Tuning a minibinder against a halobacterial output domain

The target is the Halobacterial output domain-containing protein: MGTRVHLDDWDAVREQLRRFGESGDVTADGERIRVEFGSAHVDVSRTGRVSTGMPLHDFEQDEPVDLVVDHESGSLTVEGDDVSYTFRRPGG

The starting binder has 87 residues: QKLSLEELIEKFDKQEPIEVGGSRFILKAENLAEMFGPGVSEEDLSDATLIVKKPNGEVKEIEVIKEFEKRMGISLEEFIKIVREQQ

Backbone model:
Amino acid sequence: MGTRVHLDDWDAVREQLRRFGESGDVTADGERIRVEFGSAHVDVSRTGRVSTGMPLHDFEQDEPVDLVVDHESGSLTVEGDDVSYTFRRPGG
Amino acid sequence: QKLSLEELIEKFDKQEPIEVGGSRFILKAENLAEMFGPGVSEEDLSDATLIVKKPNGEVKEIEVIKEFEKRMGISLEEFIKIVREQQ
């Protein structure tokens, strides 16, 4: 079961990404937060932009969307109107 | 008929990005051999799933690792083994 946050709720986004990234490296300032798992990454800006990737793919979303973070399964889902993108952190 | 590492990478690298609703998604193959160097294992990769709803109601689903294996014709595990044997 995941926790849904809106990208316009920056405090909630920071809390969820910091927890999601506990197994990796978290870098944050007042404008963006980046989580790295070796060669994989998740970047979220306060303006609502999401960028993720790893060696086999890149994903970007440049408009505010909902994030669903499931700490038990290790997944982060970016939900737009016509697109649903799920990133699965290494290691679960 | 076995393909060389270079032929496998070229086969995967010819991808067009998917752009829908402010989203951009692309499968990558550039520098793939460098990314799977001696210290990188299959467990170090995230997987990802993209689901796109087309205007006609059709749903397209791409799971990154499965799509890689489908297009390459080999498993990711086998690909990593090939890369390591050539380094």

All structures and outcomes here are computed predictions, untested by experiment.

1. Problem: In the model, does the binder mutation pair F25I/E43Y tighten or loosen the complex? Solution: It loosens it greatly. In strand 2, I25 still meets target H57, F59 and Y85, but may fill this aromatic patch less well than phenylalanine. Loop residue 43 loses only a glancing contact, though either mutation could contribute.

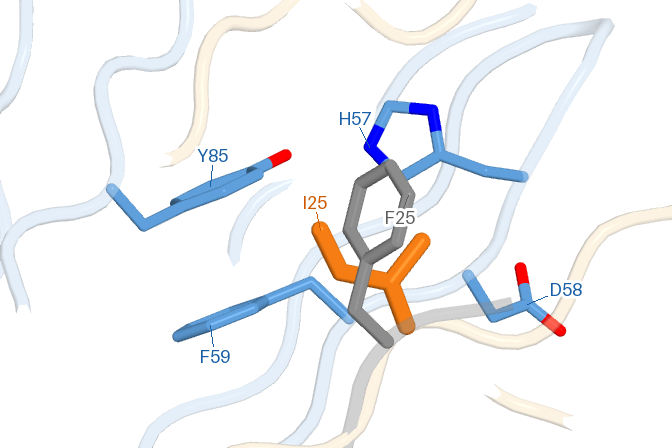
F25I beside target H57, F59 and Y85, with the old side chain gray, the new one orange and the target's residues blue. The close-ups each come from a single predicted structure, whose polar contacts are dashed; a bond that most other predictions lack is treated as absent in the text.

2. Problem: Does G21K/V64A strengthen predicted binding? Solution: No, it weakens it. Loop residue 21 trades a backbone hydrogen bond to target Q61 for a salt bridge with target D82. In helix 3, V64 covers target L56 and H57, while alanine reaches only L56, a plausible source of the loss.

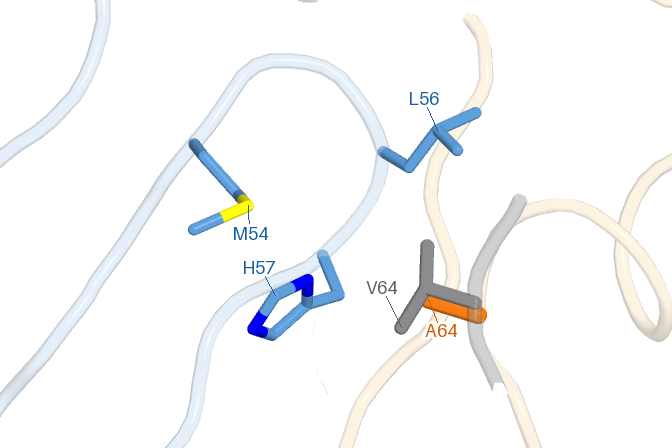
V64A near target M54, L56 and H57.

3. Problem: What does A48K/V64G do to the modelled interaction? Solution: It loosens it severely. In the parent sequence, A48 in strand 3 rests against target H57 and Y85, and V64 against target L56 and H57. The candidate cannot be placed reliably, so crowding by lysine and lost packing at glycine are only guesses.

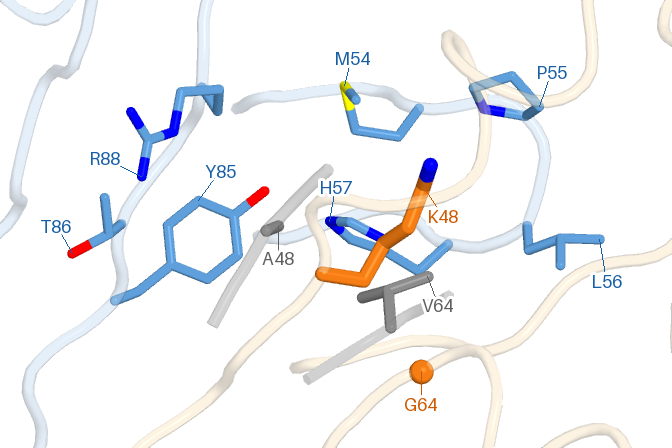
A48K/V64G with target L56, H57 and Y85.

4. Problem: Would K28R/S41E be a stronger or weaker candidate for binding? Solution: Neither; it seems equivalent in the model. At loop position 28, arginine gives up lysine's packing along target P55 to D58 but keeps the backbone bond to L56 and the salt bridge with D58, which may matter more. Binder residue 41 makes no lasting contact either way.

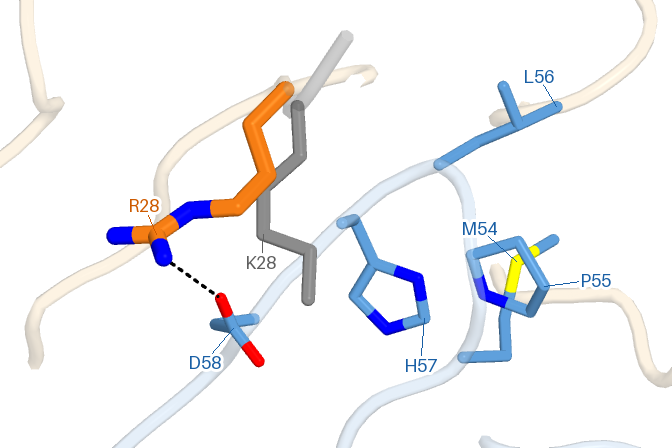
K28R alongside target P55 through D58.

5. Problem: Is K28N/D47Y predicted to be the better binder? Solution: No, it is predicted worse. Neutral N28 replaces the salt bridge to target D58 with a hydrogen bond, while loop residue 47 keeps its backbone bond to target R88. Losing the positive charge is a reasonable explanation, though the tyrosine may share the blame.

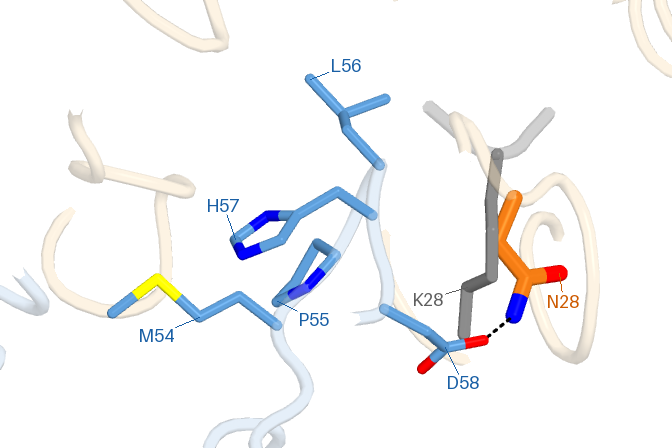
K28N near target L56, H57 and D58.

6. Problem: Does V20H/L45V tighten or loosen the computed complex? Solution: It tightens it, and this candidate becomes the parent sequence. In strand 1, H20 keeps valine's contact with target V83 and also reaches D82. Loop residue 45 leaves target P55, while binder E30 gains a backbone bond to P55 and binder M35 meets target L56. Either mutation could drive the gain.

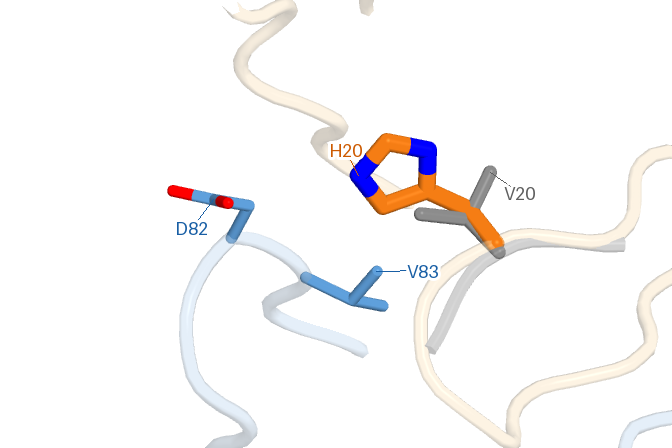
V20H beside target D82 and V83.

7. Problem: Is G21K/I26V expected to strengthen binding? Solution: No, it stays about the same. Binder K21 forms a salt bridge with target D82. In strand 2, the shorter V26 stops packing against target D58 but keeps their backbone bond. The effects may be small, or may cancel.

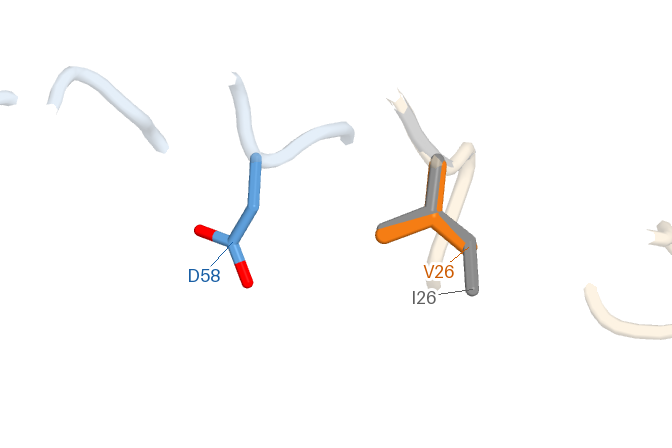
I26V next to target D58.

8. Problem: What does S23A/I26V do to the predicted interaction? Solution: It loosens it. In strand 2, A23 still touches target F59 and V83 but has no hydroxyl to bond with Q61. Binder V26 again sheds its packing, and binder K28 and E30 lose contacts around target P55 and L56. The cost may lie in these combined losses rather than in one bond.

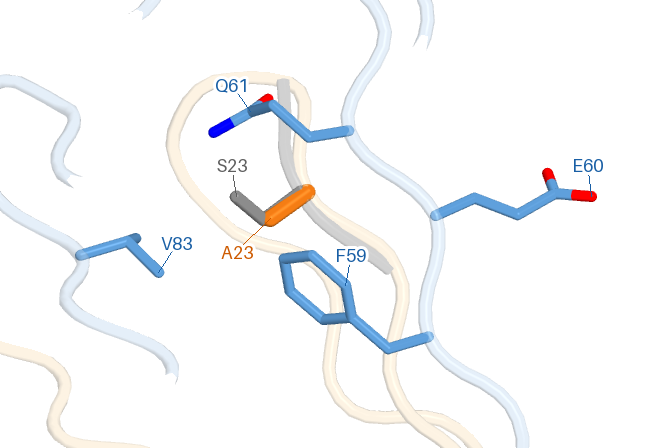
S23A among target F59, Q61 and V83.

9. Problem: Would A33K/F36L bind more strongly or more weakly? Solution: More weakly, the model suggests. Neither helix 2 position holds a consistent target contact before or after. Binder K28 loses some packing and binder L32 gains some, but the contacts do not clearly explain the result.

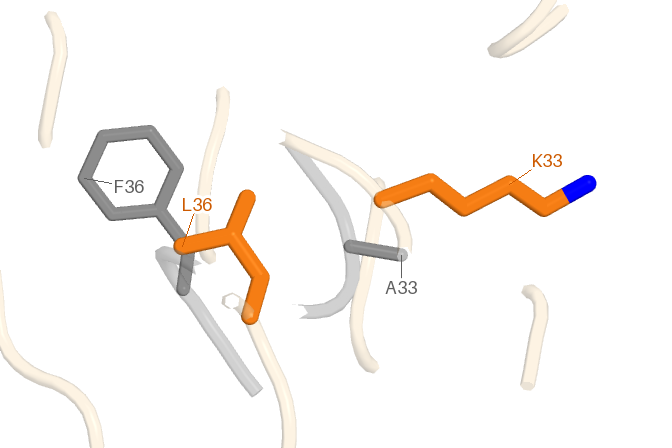
A33K/F36L, with no target residue close enough to draw.

10. Problem: Is L27M/A48M predicted to improve on the parent sequence? Solution: No, it is predicted far worse. Residue 27 in strand 2 still only grazes the target. M48 adds target M54, T86 and F87 to alanine's contacts, but binder F25 loses target Y85 and binder E30 loses its bond to target P55. Bulk at 48 probably disturbs the surrounding fit.

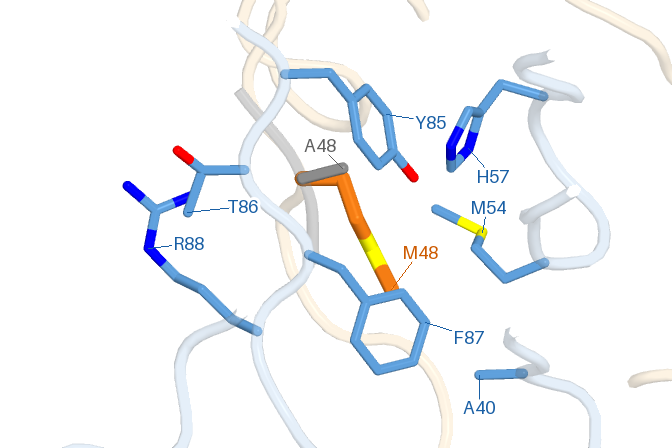
A48M with target M54, H57, Y85 and F87.

11. Problem: In the model, does G21N/K28R tighten or loosen the complex? Solution: Neither; it is essentially unchanged. Binder N21 hydrogen-bonds to the backbone of target D81 without evident benefit. R28 again keeps its bonds to target L56 and D58, suggesting that either positive side chain serves.

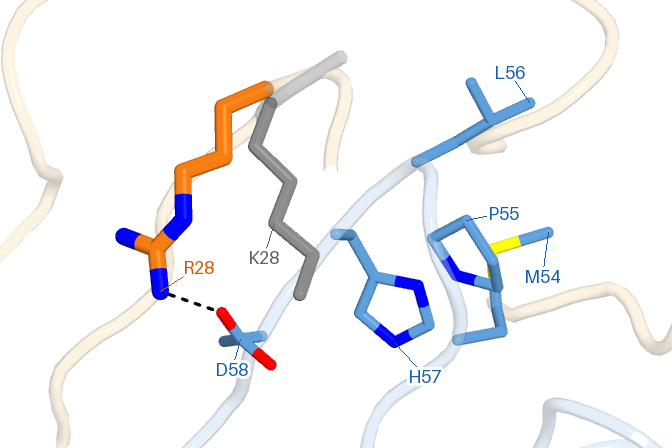
K28R beside target L56, H57 and D58.

12. Problem: Does A29V/E30I strengthen computed binding? Solution: No, it gets weaker. In helix 2, V29 only brushes the target, while I30 keeps the backbone bond to target P55 and adds packing against H57 and D58. Binder K28 loses packing along that stretch, so the isoleucine may compete for space, though the cause is uncertain.

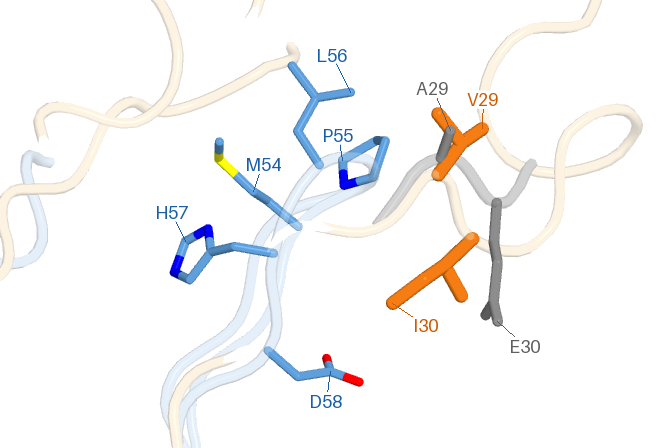
A29V/E30I alongside target P55 through D58.

13. Problem: What is L27Y/M35K predicted to do to the interaction? Solution: It tightens it, making this the new parent sequence. Y27, like leucine, only skims target L56 and H57. In helix 2, K35 gives up methionine's packing against target M54, P55 and L56. Meanwhile, binder N31 gains hydrogen bonds to target D58 and the backbones of M54 and H57. The benefit looks indirect, perhaps from helix 2 settling differently, and cannot be assigned to one mutation.

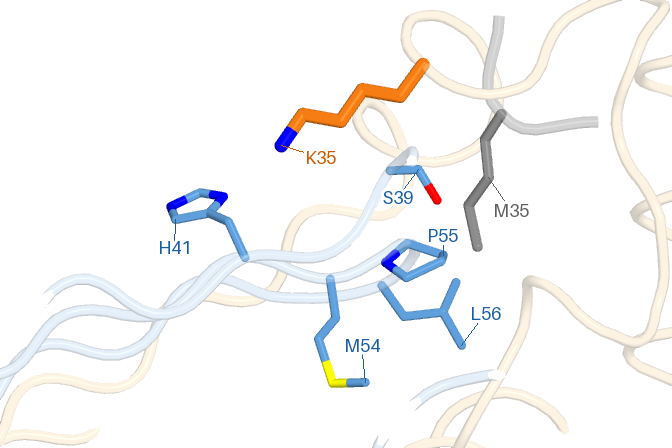
M35K near target H41, M54, P55 and L56.

14. Problem: Would G21K/S23A be a stronger or weaker candidate? Solution: Neither; predicted binding seems equivalent. Both binder positions lose hydrogen bonds to target Q61, while K21 gains a salt bridge with target D82. The new pairing may compensate, or those bonds may matter little here.

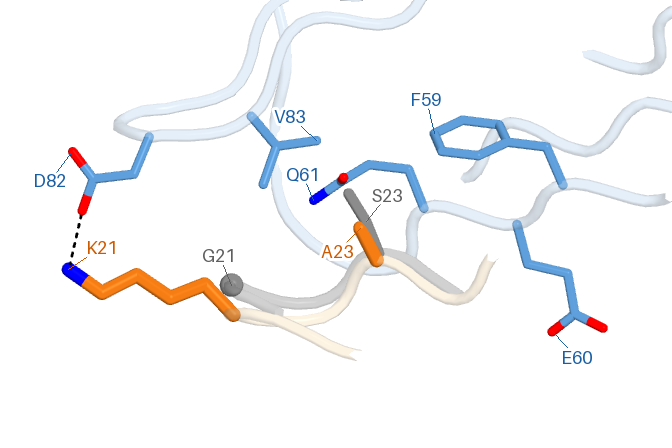
G21K/S23A with target F59, Q61, D82 and V83.

15. Problem: Is H20N/D47S predicted to be the better binder? Solution: No, it is predicted much worse. N20 touches target D82 instead of V83, which both valine and histidine reach. S47 keeps the backbone bond to target R88, but binder N31 loses contact with target M54 and P55. Losses at both sites may contribute.

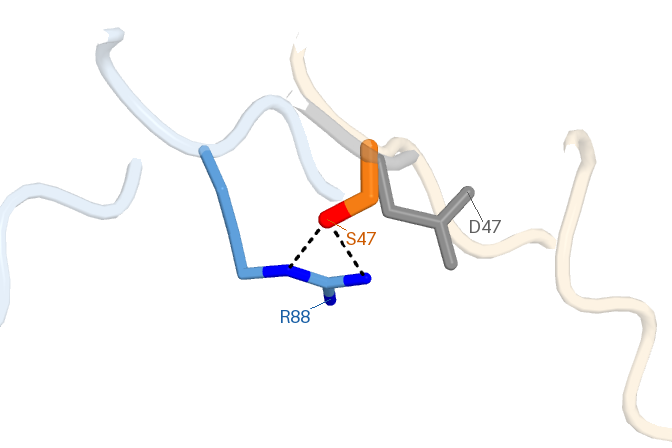
D47S next to target R88.

16. Problem: On the current parent sequence, does S23A/I26V tighten or loosen the modelled complex? Solution: Neither; it holds about steady. V26 again loses packing against target D58, but this time A23 bonds to target Q61 through its own backbone. That, or the new binder N31 contacts, may explain why a previously harmful pair is tolerated.

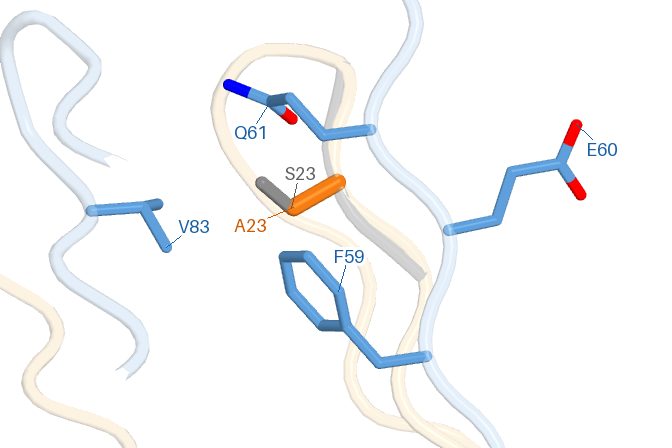
S23A near target F59, Q61 and V83.

17. Problem: Does S23M/D47N strengthen predicted binding? Solution: No, it weakens it. M23 swaps the hydrogen bond to target Q61 for packing against Q61 and V78, and N47 adds packing against target R88. However, binder F25 loses target F59, and binder S46 loses target R88 and P90. The new contacts may displace more useful ones.

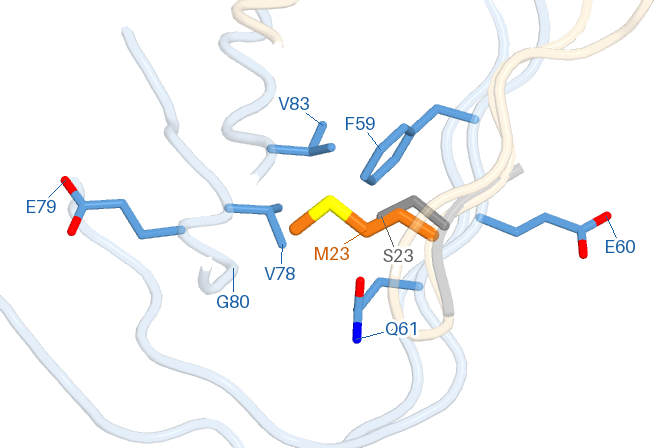
S23M among target F59, Q61, V78 and V83.

The best design is candidate 13, which carries V20H/L27Y/M35K/L45V and is predicted to bind far better than the start: QKLSLEELIEKFDKQEPIEHGGSRFIYKAENLAEKFGPGVSEEDVSDATLIVKKPNGEVKEIEVIKEFEKRMGISLEEFIKIVREQQ

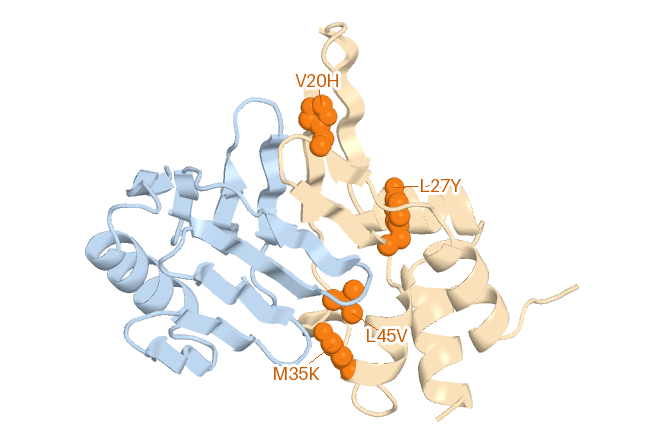
The final complex, with the target pale blue, the binder pale orange and the side chains changed by V20H/L27Y/M35K/L45V as orange spheres.

The predictions favor a binder that pairs backbones with two stretches of the target. Binder G22, R24, I26 and K28 follow target D62 back to L56, while binder D47, T49, I51 and K53 follow target R88 back to D82.

On this frame, the binder appears best served by an aromatic residue at 25 against target H57, F59 and Y85, a small one at 48, and a hydrophobic one at 64 large enough to span target L56 and H57. The models also favor lysine or arginine at 28 for target D58, a residue at 20 that reaches target V83, and N31 placed to hydrogen-bond with the target backbone. Binder position 21 is more forgiving. Since all mutations come in pairs, these preferences remain inferences.

The changes to avoid in the binder are added bulk at 48 and perhaps 23, smaller side chains at 25 or 64, and loss of the charge at 28. Replacing D47 also calls for caution, as every candidate that does so fares worse. Extra contacts from one side chain bring no predicted gain when the packing around binder F25 suffers.